# Redesigning a binder for a branched-chain aminotransferase, one variant at a time

The target is the branched-chain amino acid aminotransferase from Bacillaceae.

Target sequence: MLTAEIKKLLEQKPIKLFNEEKEYAITNSLISPEEINEVMPSQLRWTDLYIERGNKETEEFLGEETTSFLQEKISYLRSNQQEFLYLASKWFENIEIEGIILEKNDVFHTYDIIFGLKKQKKYGDQLRKILSEKFPLEAKYSILFNGNDGLWDINLPISYLNGFSEDMTIEEVLSHSYQFLFKMVVDLENNR

Starting binder sequence: MRKLRLTKENIEYLKENYPAVIENLKKRGVEIEEIEPEDDEDYPNVTNPIQLMRYIRRFLFRK

A model of the two together, with the target as the first chain:
């Protein structure tokens, strides 16, 4: 599945790739490095991003934001504990994710992402193995398989990811999360 | 009509502790379907409001 999405990108000329897709394409012998016309900076990835603020206790819609909102610090969510962000982009869809919800977890004092991963139930053992290798024992994460929807409901405390800092902007956290999720999906497909 | 499938225990917990969520689900055209737990599926813990609310939230943003 991921290979098919990357091949679609390579059909567009000039070939412009972000780092994650570039590294995948080279590693899987889909292109050579000299065939790439431009390597895009991560800040340009999110031009199609849909941003919605919501209320954690009522599920009330609080507003849609423009991409300028990505310049806010991630600590916005600590200062606005009642809020979550819903973030959707074609880039998540390309890695079989329906978009992500980003929120502060005040019980465990982490910033968490919540998302659906469109993978079959048979990936469960591989998914648990990958996550156990990436997160420390004290990290509180969860996966729930939803057979009616054919996907995994996943909650991850991204505060534990290497390089995470509360000084990061929402854009930096989003790009950092995407990098992790991209690698996770690559590992799932390679280790089936 | 989209059907959010919840156990009886999840529904009772929502009605008691988060009635505004029930109201907003109705406004969004979401029908709650009570189900019996199945061995091959995972369900939110009834005493973990964060887990239950995240489960509902993810359902609401499904495309």
């Amino acid at each position: 599945m991921l290979t098919a999405e990357i091949k679609k990108l390579l059909e567009q000329k000039p070939i412009k790739l972000f780092n994650e897709e570039k590294e995948y394409a080279i590693t899987n012998s889909l292109i050579s490095p000299e065939e790439i016309n431009e390597v895009m900076p991560s800040q340009l990835r999110w031009t199609d991003l849909y941003i919605e603020r919501g209320n954690k206790e009522t599920e009330e819609f609080l507003g849609e934001e423009t991409t300028s909102f990505l310049q806010e610090k991630i600590s916005y969510l600590r200062s606005n504990q009642q809020e979550f962000l819903y973030l959707a982009s074609k880039w998540f869809e390309n890695i079989e994710i329906e978009g992500i919800i980003l929120e502060k977890n005040d019980v465990f004092h982490t910033y968490d992402i919540i998302f659906g991963l469109k993978k079959q139930k048979k990936y469960g053992d591989q998914l648990r193995k990958i996550l156990s290798e990436k997160f420390p024992l004290e990290a509180k994460y969860s996966i729930l398989f939803n057979g009616n929807d054919g996907l995994w409901d996943i909650n991850l405390p991204i505060s534990y990811l290497n390089g995470f800092s509360e000084d990061m902007t929402i854009e930096e956290v989003l790009s950092h999360s995407y990098q992790f999720l991209f690698k996770m999906v690559v590992d799932l497909e390679n280790n089936r | 009509m989209r059907k959010l499938r919840l156990t009886k225990e999840n529904i009772e917990y929502l009605k008691e502790n988060y009635p505004a969520v029930i109201e907003n689900l109705k406004k969004r055209g979401v029908e709650i379907e009570e189900i019996e737990p199945e061995d091959d599926e995972d369900y939110p813990n009834v005493t973990n409001p964060i887990q239950l609310m995240r489960y509902i939230r993810r359902f609401l943003f499904r495309k």

Every structure and every effect described here is computed by a structure prediction model, not measured, and real binding may differ.

## 1. A20P and R57F

The first variant changes Ala20 on the binder's helix 2 and Arg57 on its helix 3. It is a far poorer predicted binder than the start, which stays the best design so far. In the start, Ala20 rests on the target's Thr58, while Arg57 forms salt bridges with target Glu59 and Glu103 and hydrogen-bonds to the backbone of Lys56. The model cannot place the variant with confidence, so there are no new contacts to read. Phe57 has no charge to offer those two acids, which may be part of the loss, but the pair of changes is not separated.

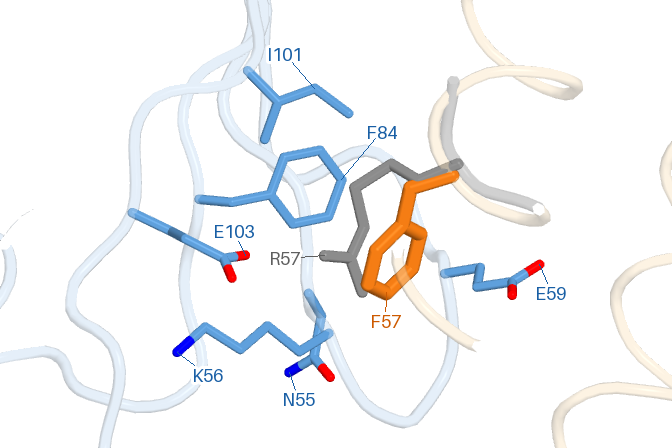
R57F, with the old side chain in gray, the new one in orange and target residues including Lys56, Glu59 and Glu103 in blue. Throughout, dashed lines are the polar contacts of just the one model drawn; the discussion ignores those that don't recur across predictions.

## 2. F61M

Now a single change near the end of helix 3. Predicted affinity barely moves, and the start remains the best design so far. Phe61 of the binder lies against target Glu52, Phe84, Tyr86 and Ile101. Met61 keeps all of these but Glu52, and its backbone gains a hydrogen bond to Tyr86. Methionine is also large and nonpolar, which probably explains why so little is lost.

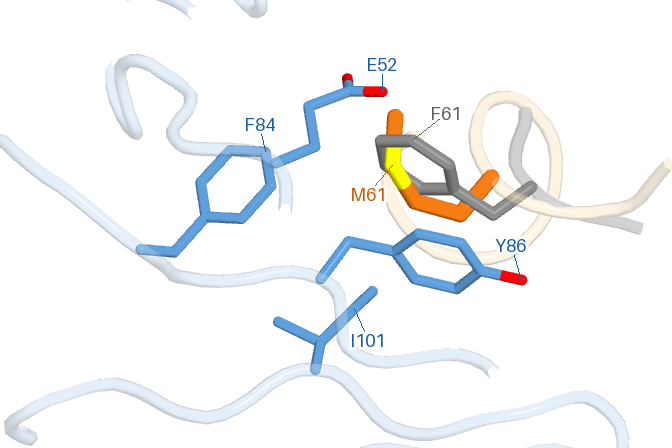
F61M beside target Glu52, Phe84, Tyr86 and Ile101.

## 3. N24E and N45D

This variant puts two acids in place of two asparagines, one on helix 2 and one in a loop. It is favored by the calculation and becomes the best design so far. Asn24 hydrogen-bonds to the backbone of target Thr58; Glu24 instead lies along target Glu59 and Glu60. Position 45 has no steady target contact before or after. An acid beside two acids is not an obvious gain, so the contacts leave this result unexplained, and the two changes are not tested apart.

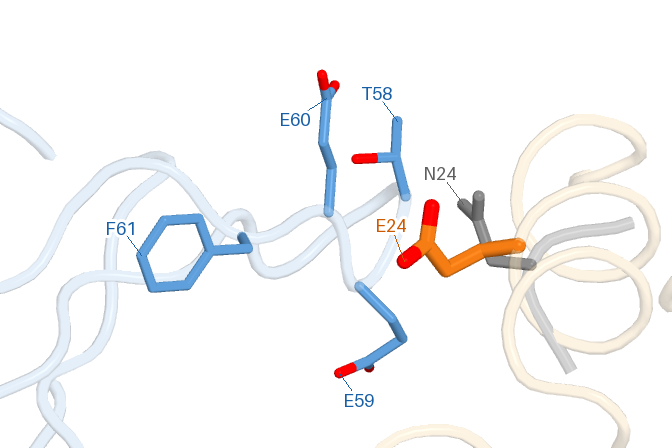
N24E near target Thr58, Glu59, Glu60 and Phe61.

## 4. E24D, R57K and F61R

Three changes arrive together: a shorter acid on helix 2, and two new basic residues on helix 3. The variant is predicted to bind much more weakly, so the best design so far stands. Glu24, Arg57 and Phe61 all touch the target beforehand, and afterwards the model finds no pose it trusts. One plausible cost is the charge of Arg61 in the largely nonpolar spot formed by target Phe84, Tyr86 and Ile101. Still, nothing here says which change does the damage.

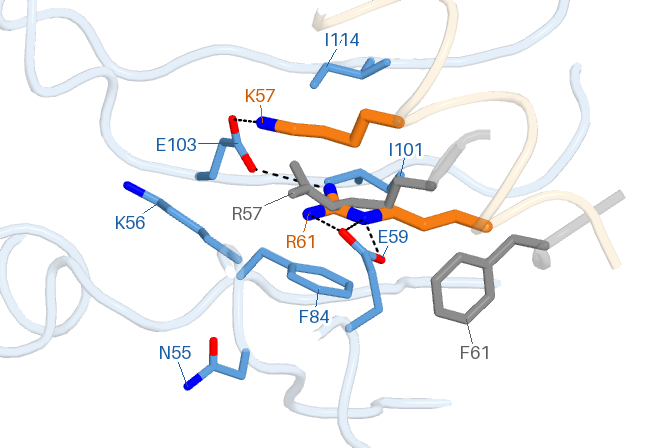
R57K and F61R, with target residues including Lys56, Glu59, Phe84, Ile101 and Glu103.

## 5. M53L and R54I

Both changes sit side by side on helix 3, and both bring in a branched nonpolar residue. The variant is a poorer predicted binder and is not carried forward. Arg54 has salt bridges with target Glu103 and Asp112 and lies against Asp112 and Ile114; Ile54 keeps only Ile114. Met53 leans on target Glu57, whereas Leu53 merely grazes Glu59. Phe61 also loses its contact with Ile101. An uncharged isoleucine cannot replace the salt bridges, a likely contributor, though the role of Leu53 stays open.

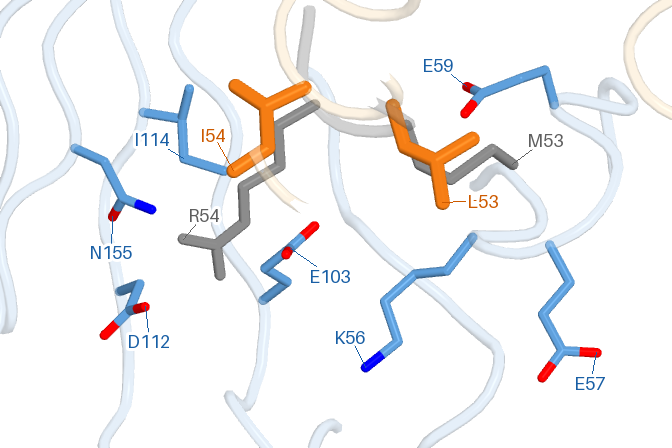
M53L and R54I near target residues including Glu57, Glu59, Glu103, Asp112 and Ile114.

## 6. F61W

Position 61 returns, this time with a larger aromatic residue and no other change. Predicted affinity rises, and this variant is the new best design so far. Trp61 lies against target Glu52, Gly54, Phe61, Phe84 and Tyr86, and adds a hydrogen bond to Glu59, while contact with Ile101 goes. Tryptophan offers both a broader aromatic surface and a polar group, which fits the predicted gain.

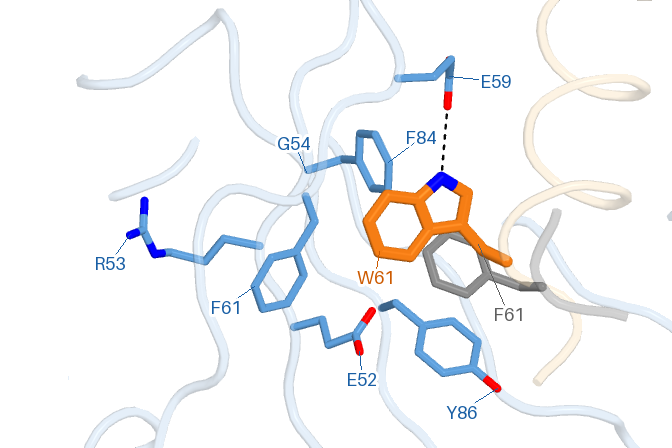
F61W with target residues including Glu52, Gly54, Glu59, Phe84 and Tyr86.

## 7. R54H

Here one basic side chain on helix 3 gives way to a smaller one. The calculation sees essentially no difference, and the best design so far is kept. Arg54 holds a salt bridge with target Asp112, a hydrogen bond to Asn155 and contact with Ile114. His54 gives up the salt bridge, keeps Asn155 and Ile114, and hydrogen-bonds to Glu103. The new polar contact may offset the lost one.

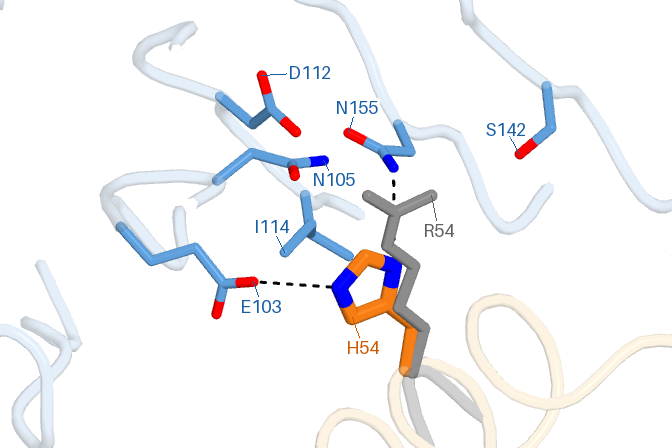
R54H near target residues including Glu103, Asp112, Ile114 and Asn155.

## 8. M53Q

Next door, methionine becomes a polar residue of similar length. The variant comes out level, so the best design so far does not change. Met53 has no steady target contact in this design, and Gln53 only brushes Lys56 and Glu59. Elsewhere the binder's Glu41 gains a hydrogen bond to the backbone of Gly147, while Arg5 loses one to Asn148. A residue at the edge of contact may simply have little to give.

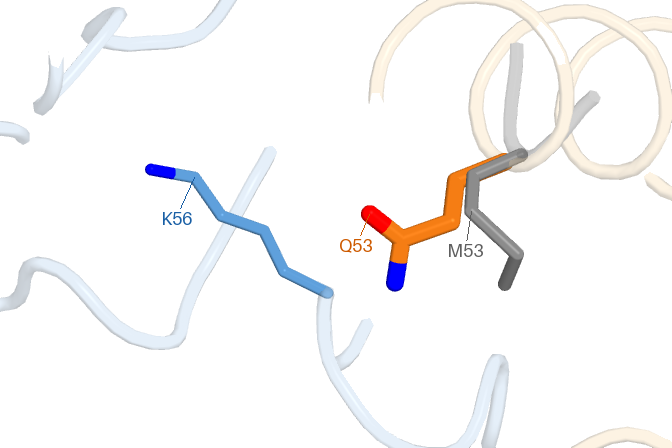
M53Q near target Lys56.

## 9. E24R

This single change reverses the charge at position 24 on helix 2. The variant is strongly disfavored by the calculation, and the best design so far holds. Glu24 lies against target Glu59 and Glu60, its like charge close to Glu60. Arginine might look the better partner for two acids, yet the model has no trusted pose for it. Simple charge matching does not explain this result, and with no reliable contacts, neither does anything else.

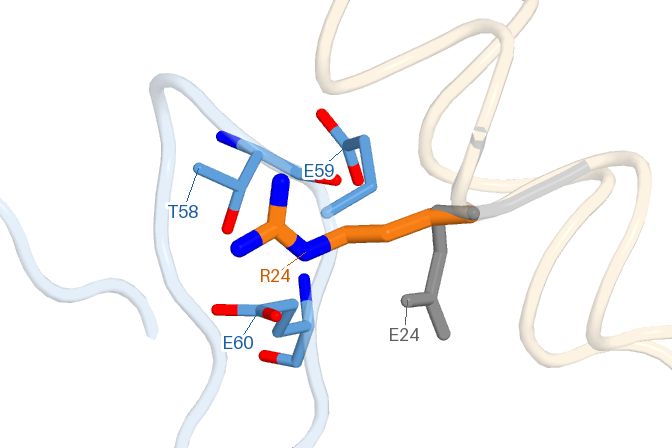
E24R laid onto the earlier design's pose, near target Thr58, Glu59 and Glu60.

## 10. R57D and R62S

Two arginines go, one from helix 3 and one from the loop after it. Predicted binding is greatly diminished, leaving the best design so far in place. Arg57 pairs with target Glu59 and Glu103, and Arg62 with Glu98 and Asp149. Once more the variant has no dependable pose. Asp57 would bring negative charge towards two acids, a likely penalty, but the loss of Arg62 could matter too.

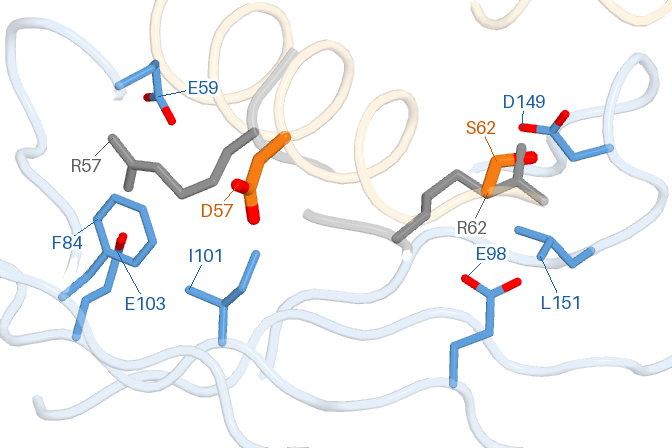
R57D and R62S laid onto the earlier design's pose, with target residues including Glu59, Glu98, Glu103 and Asp149.

## 11. Y18R and I50Q

One change falls in the loop before helix 2, the other on helix 3. Together they are predicted to boost binding, and the variant becomes the best design so far. Tyr18 rests on target Glu57, while Arg18 just touches Lys56 and Glu57. Ile50 has no steady contact, but Gln50 hydrogen-bonds to target Asn105. Glutamine can form a hydrogen bond that isoleucine's side chain cannot, which may help, though the changes are not separated.

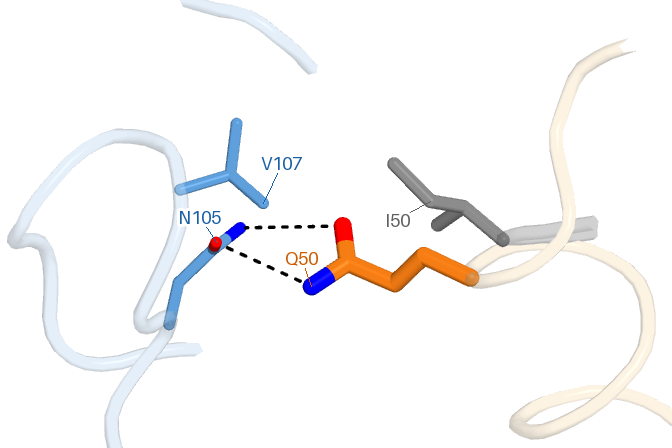
I50Q near target Asn105 and Val107.

## 12. R18P and E24K

This variant revisits two positions, with proline at 18 and a basic residue at 24. It is a far poorer predicted binder, and the best design so far remains. Pro18 has no steady contact. Lys24 trades Glu24's contact with target Glu59 and Glu60 for hydrogen bonds to the backbone of Thr58 and Glu59. Nearby, Val21 loses its hold on the same Thr58 and Glu59, and that lost nonpolar contact may contribute. The size of the fall is still not clearly explained.

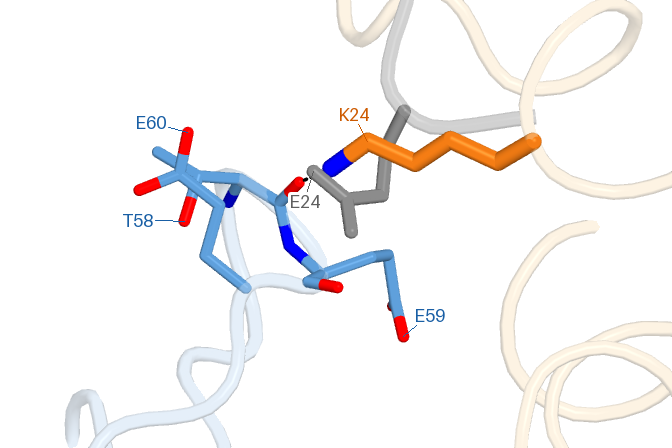
E24K near target Thr58, Glu59 and Glu60.

## 13. R5K, L25I and M53Q

Three mild swaps come next, on strand 1, helix 2 and helix 3. Predicted affinity is about level, and the best design so far carries on. Arg5 hydrogen-bonds to the backbone of target Gly147, and its own backbone bonds to Asn148; Lys5 keeps only contact with Asn148. Position 25 touches nothing steadily in either case. Gln53 gains hydrogen bonds to Glu59 and to the backbone of Lys56 and Glu57. Polar gains and losses may roughly cancel.

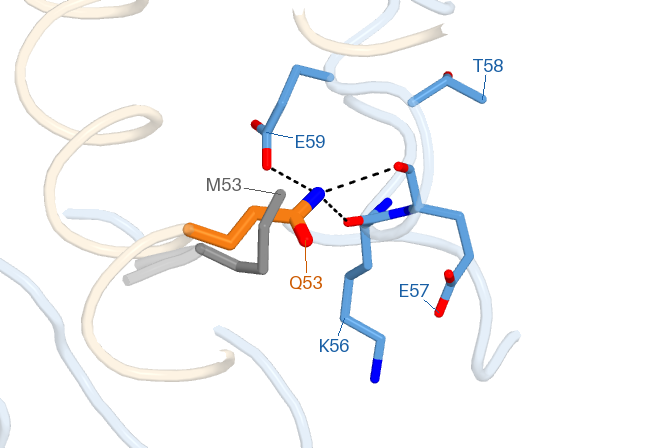
M53Q near target Lys56, Glu57, Thr58 and Glu59.

## 14. E41P, V46I and R54H

Two loop changes join a histidine at position 54. The variant is predicted to bind more tightly and becomes the best design so far. Glu41 lies against target Gly147, and Pro41 has no steady contact; Ile46 lightly touches Leu144. His54 gives up Arg54's salt bridges with Glu103 and Asp112, but hydrogen-bonds to Glu103 and stays against Ile114 and Asn155. Asp40 gains a hydrogen bond to Asn148. R54H alone is neutral in an earlier background, and the contacts do not show which change brings the gain.

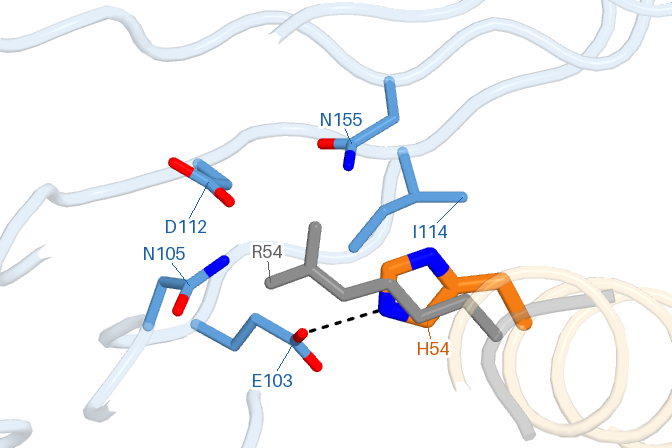
R54H near target residues including Glu103, Asp112, Ile114 and Asn155.

## 15. T47K

A lone loop change adds a positive charge. The prediction is practically unchanged, and the best design so far stays. Neither Thr47 nor Lys47 has a steady target contact, although Gln51 loses its contact with target Leu144. A side chain this far from the target probably has little to influence.

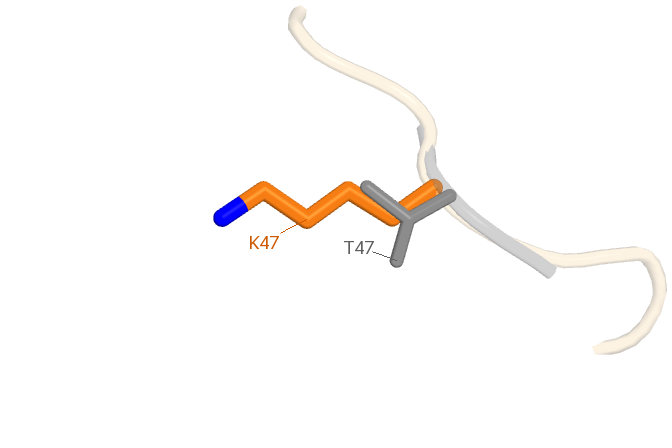
T47K, with no target residue close enough to be drawn.

## 16. Y43L, Y55V and R62M

The changes here fall in a loop, on helix 3 and in the tail after it. The variant scarcely differs in predicted affinity, so it does not replace the best design so far. Leu43 grazes target Phe145 where Tyr43 grazes Asn148, and Val55 rests on Asp153. Arg62 has salt bridges with Glu98 and Asp149; Met62 instead lies against Tyr86, Glu98, Gly99, Ile100 and Ile101. Its nonpolar contacts may compensate for the lost charge pairs.

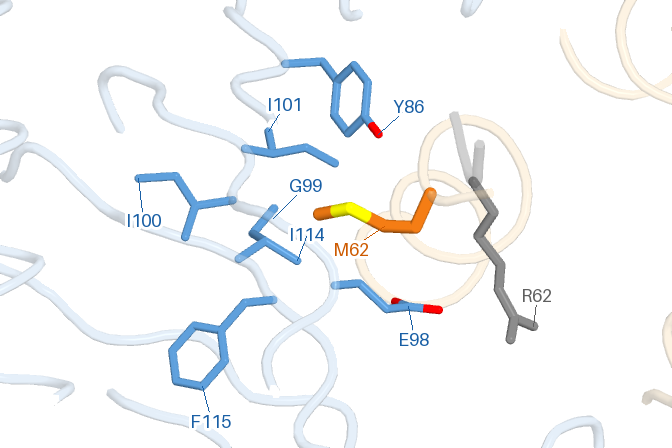
R62M near target residues including Tyr86, Glu98, Gly99, Ile100 and Ile101.

## The final design

The overall best is the variant with E41P, V46I and R54H, built on the earlier gains. It is a far better predicted binder than the start.

Final binder sequence: MRKLRLTKENIEYLKENRPAVIEELKKRGVEIEEIEPEDDPDYPDITNPQQLMHYIRRFLWRK

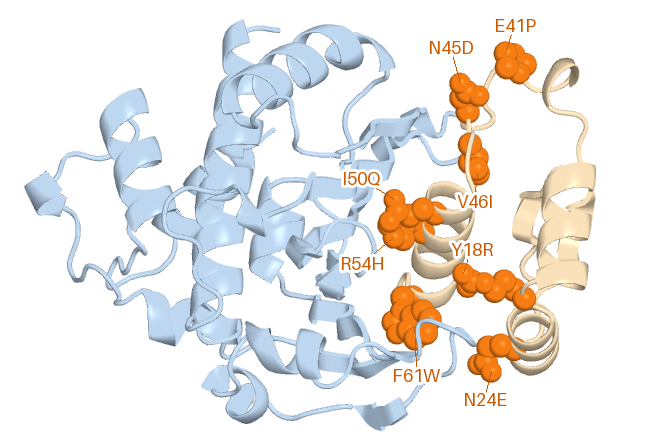
The whole final complex, target pale blue and binder pale orange, with side chains that differ from the start as orange spheres.

## What this target wants from a binder

The predictions favor a helix 3 that brings positive charge and aromatic surface to a target face rich in acids. Arg57 sits at its center, reaching Glu59, Glu103 and the backbone of Lys56. Phe, Lys and Asp there all come with large predicted losses, though always alongside other changes, so keeping arginine is the cautious choice.

Position 61 has the clearest evidence: tryptophan is favored over phenylalanine, methionine is about equal to phenylalanine, and arginine appears only in a failed combination. At 54, a side chain that can bond to Glu103 seems useful; histidine serves about as well as arginine, while isoleucine appears in a poorer variant. Position 62 seems to tolerate methionine, but serine appears in a failed pair.

On helix 2, the predictions favor keeping Glu24. Arginine alone is strongly disfavored there, and lysine and aspartate fail in combinations, even though the contacts do not explain why. Gln50 arrives with a gain, but its bond to Asn105 does not persist in the final model. Positions 47 and 53 have little effect when changed to lysine and glutamine.

What to avoid, then, is trading away Arg57, reversing the charge at 24, or assuming that opposite charges alone will predict the outcome.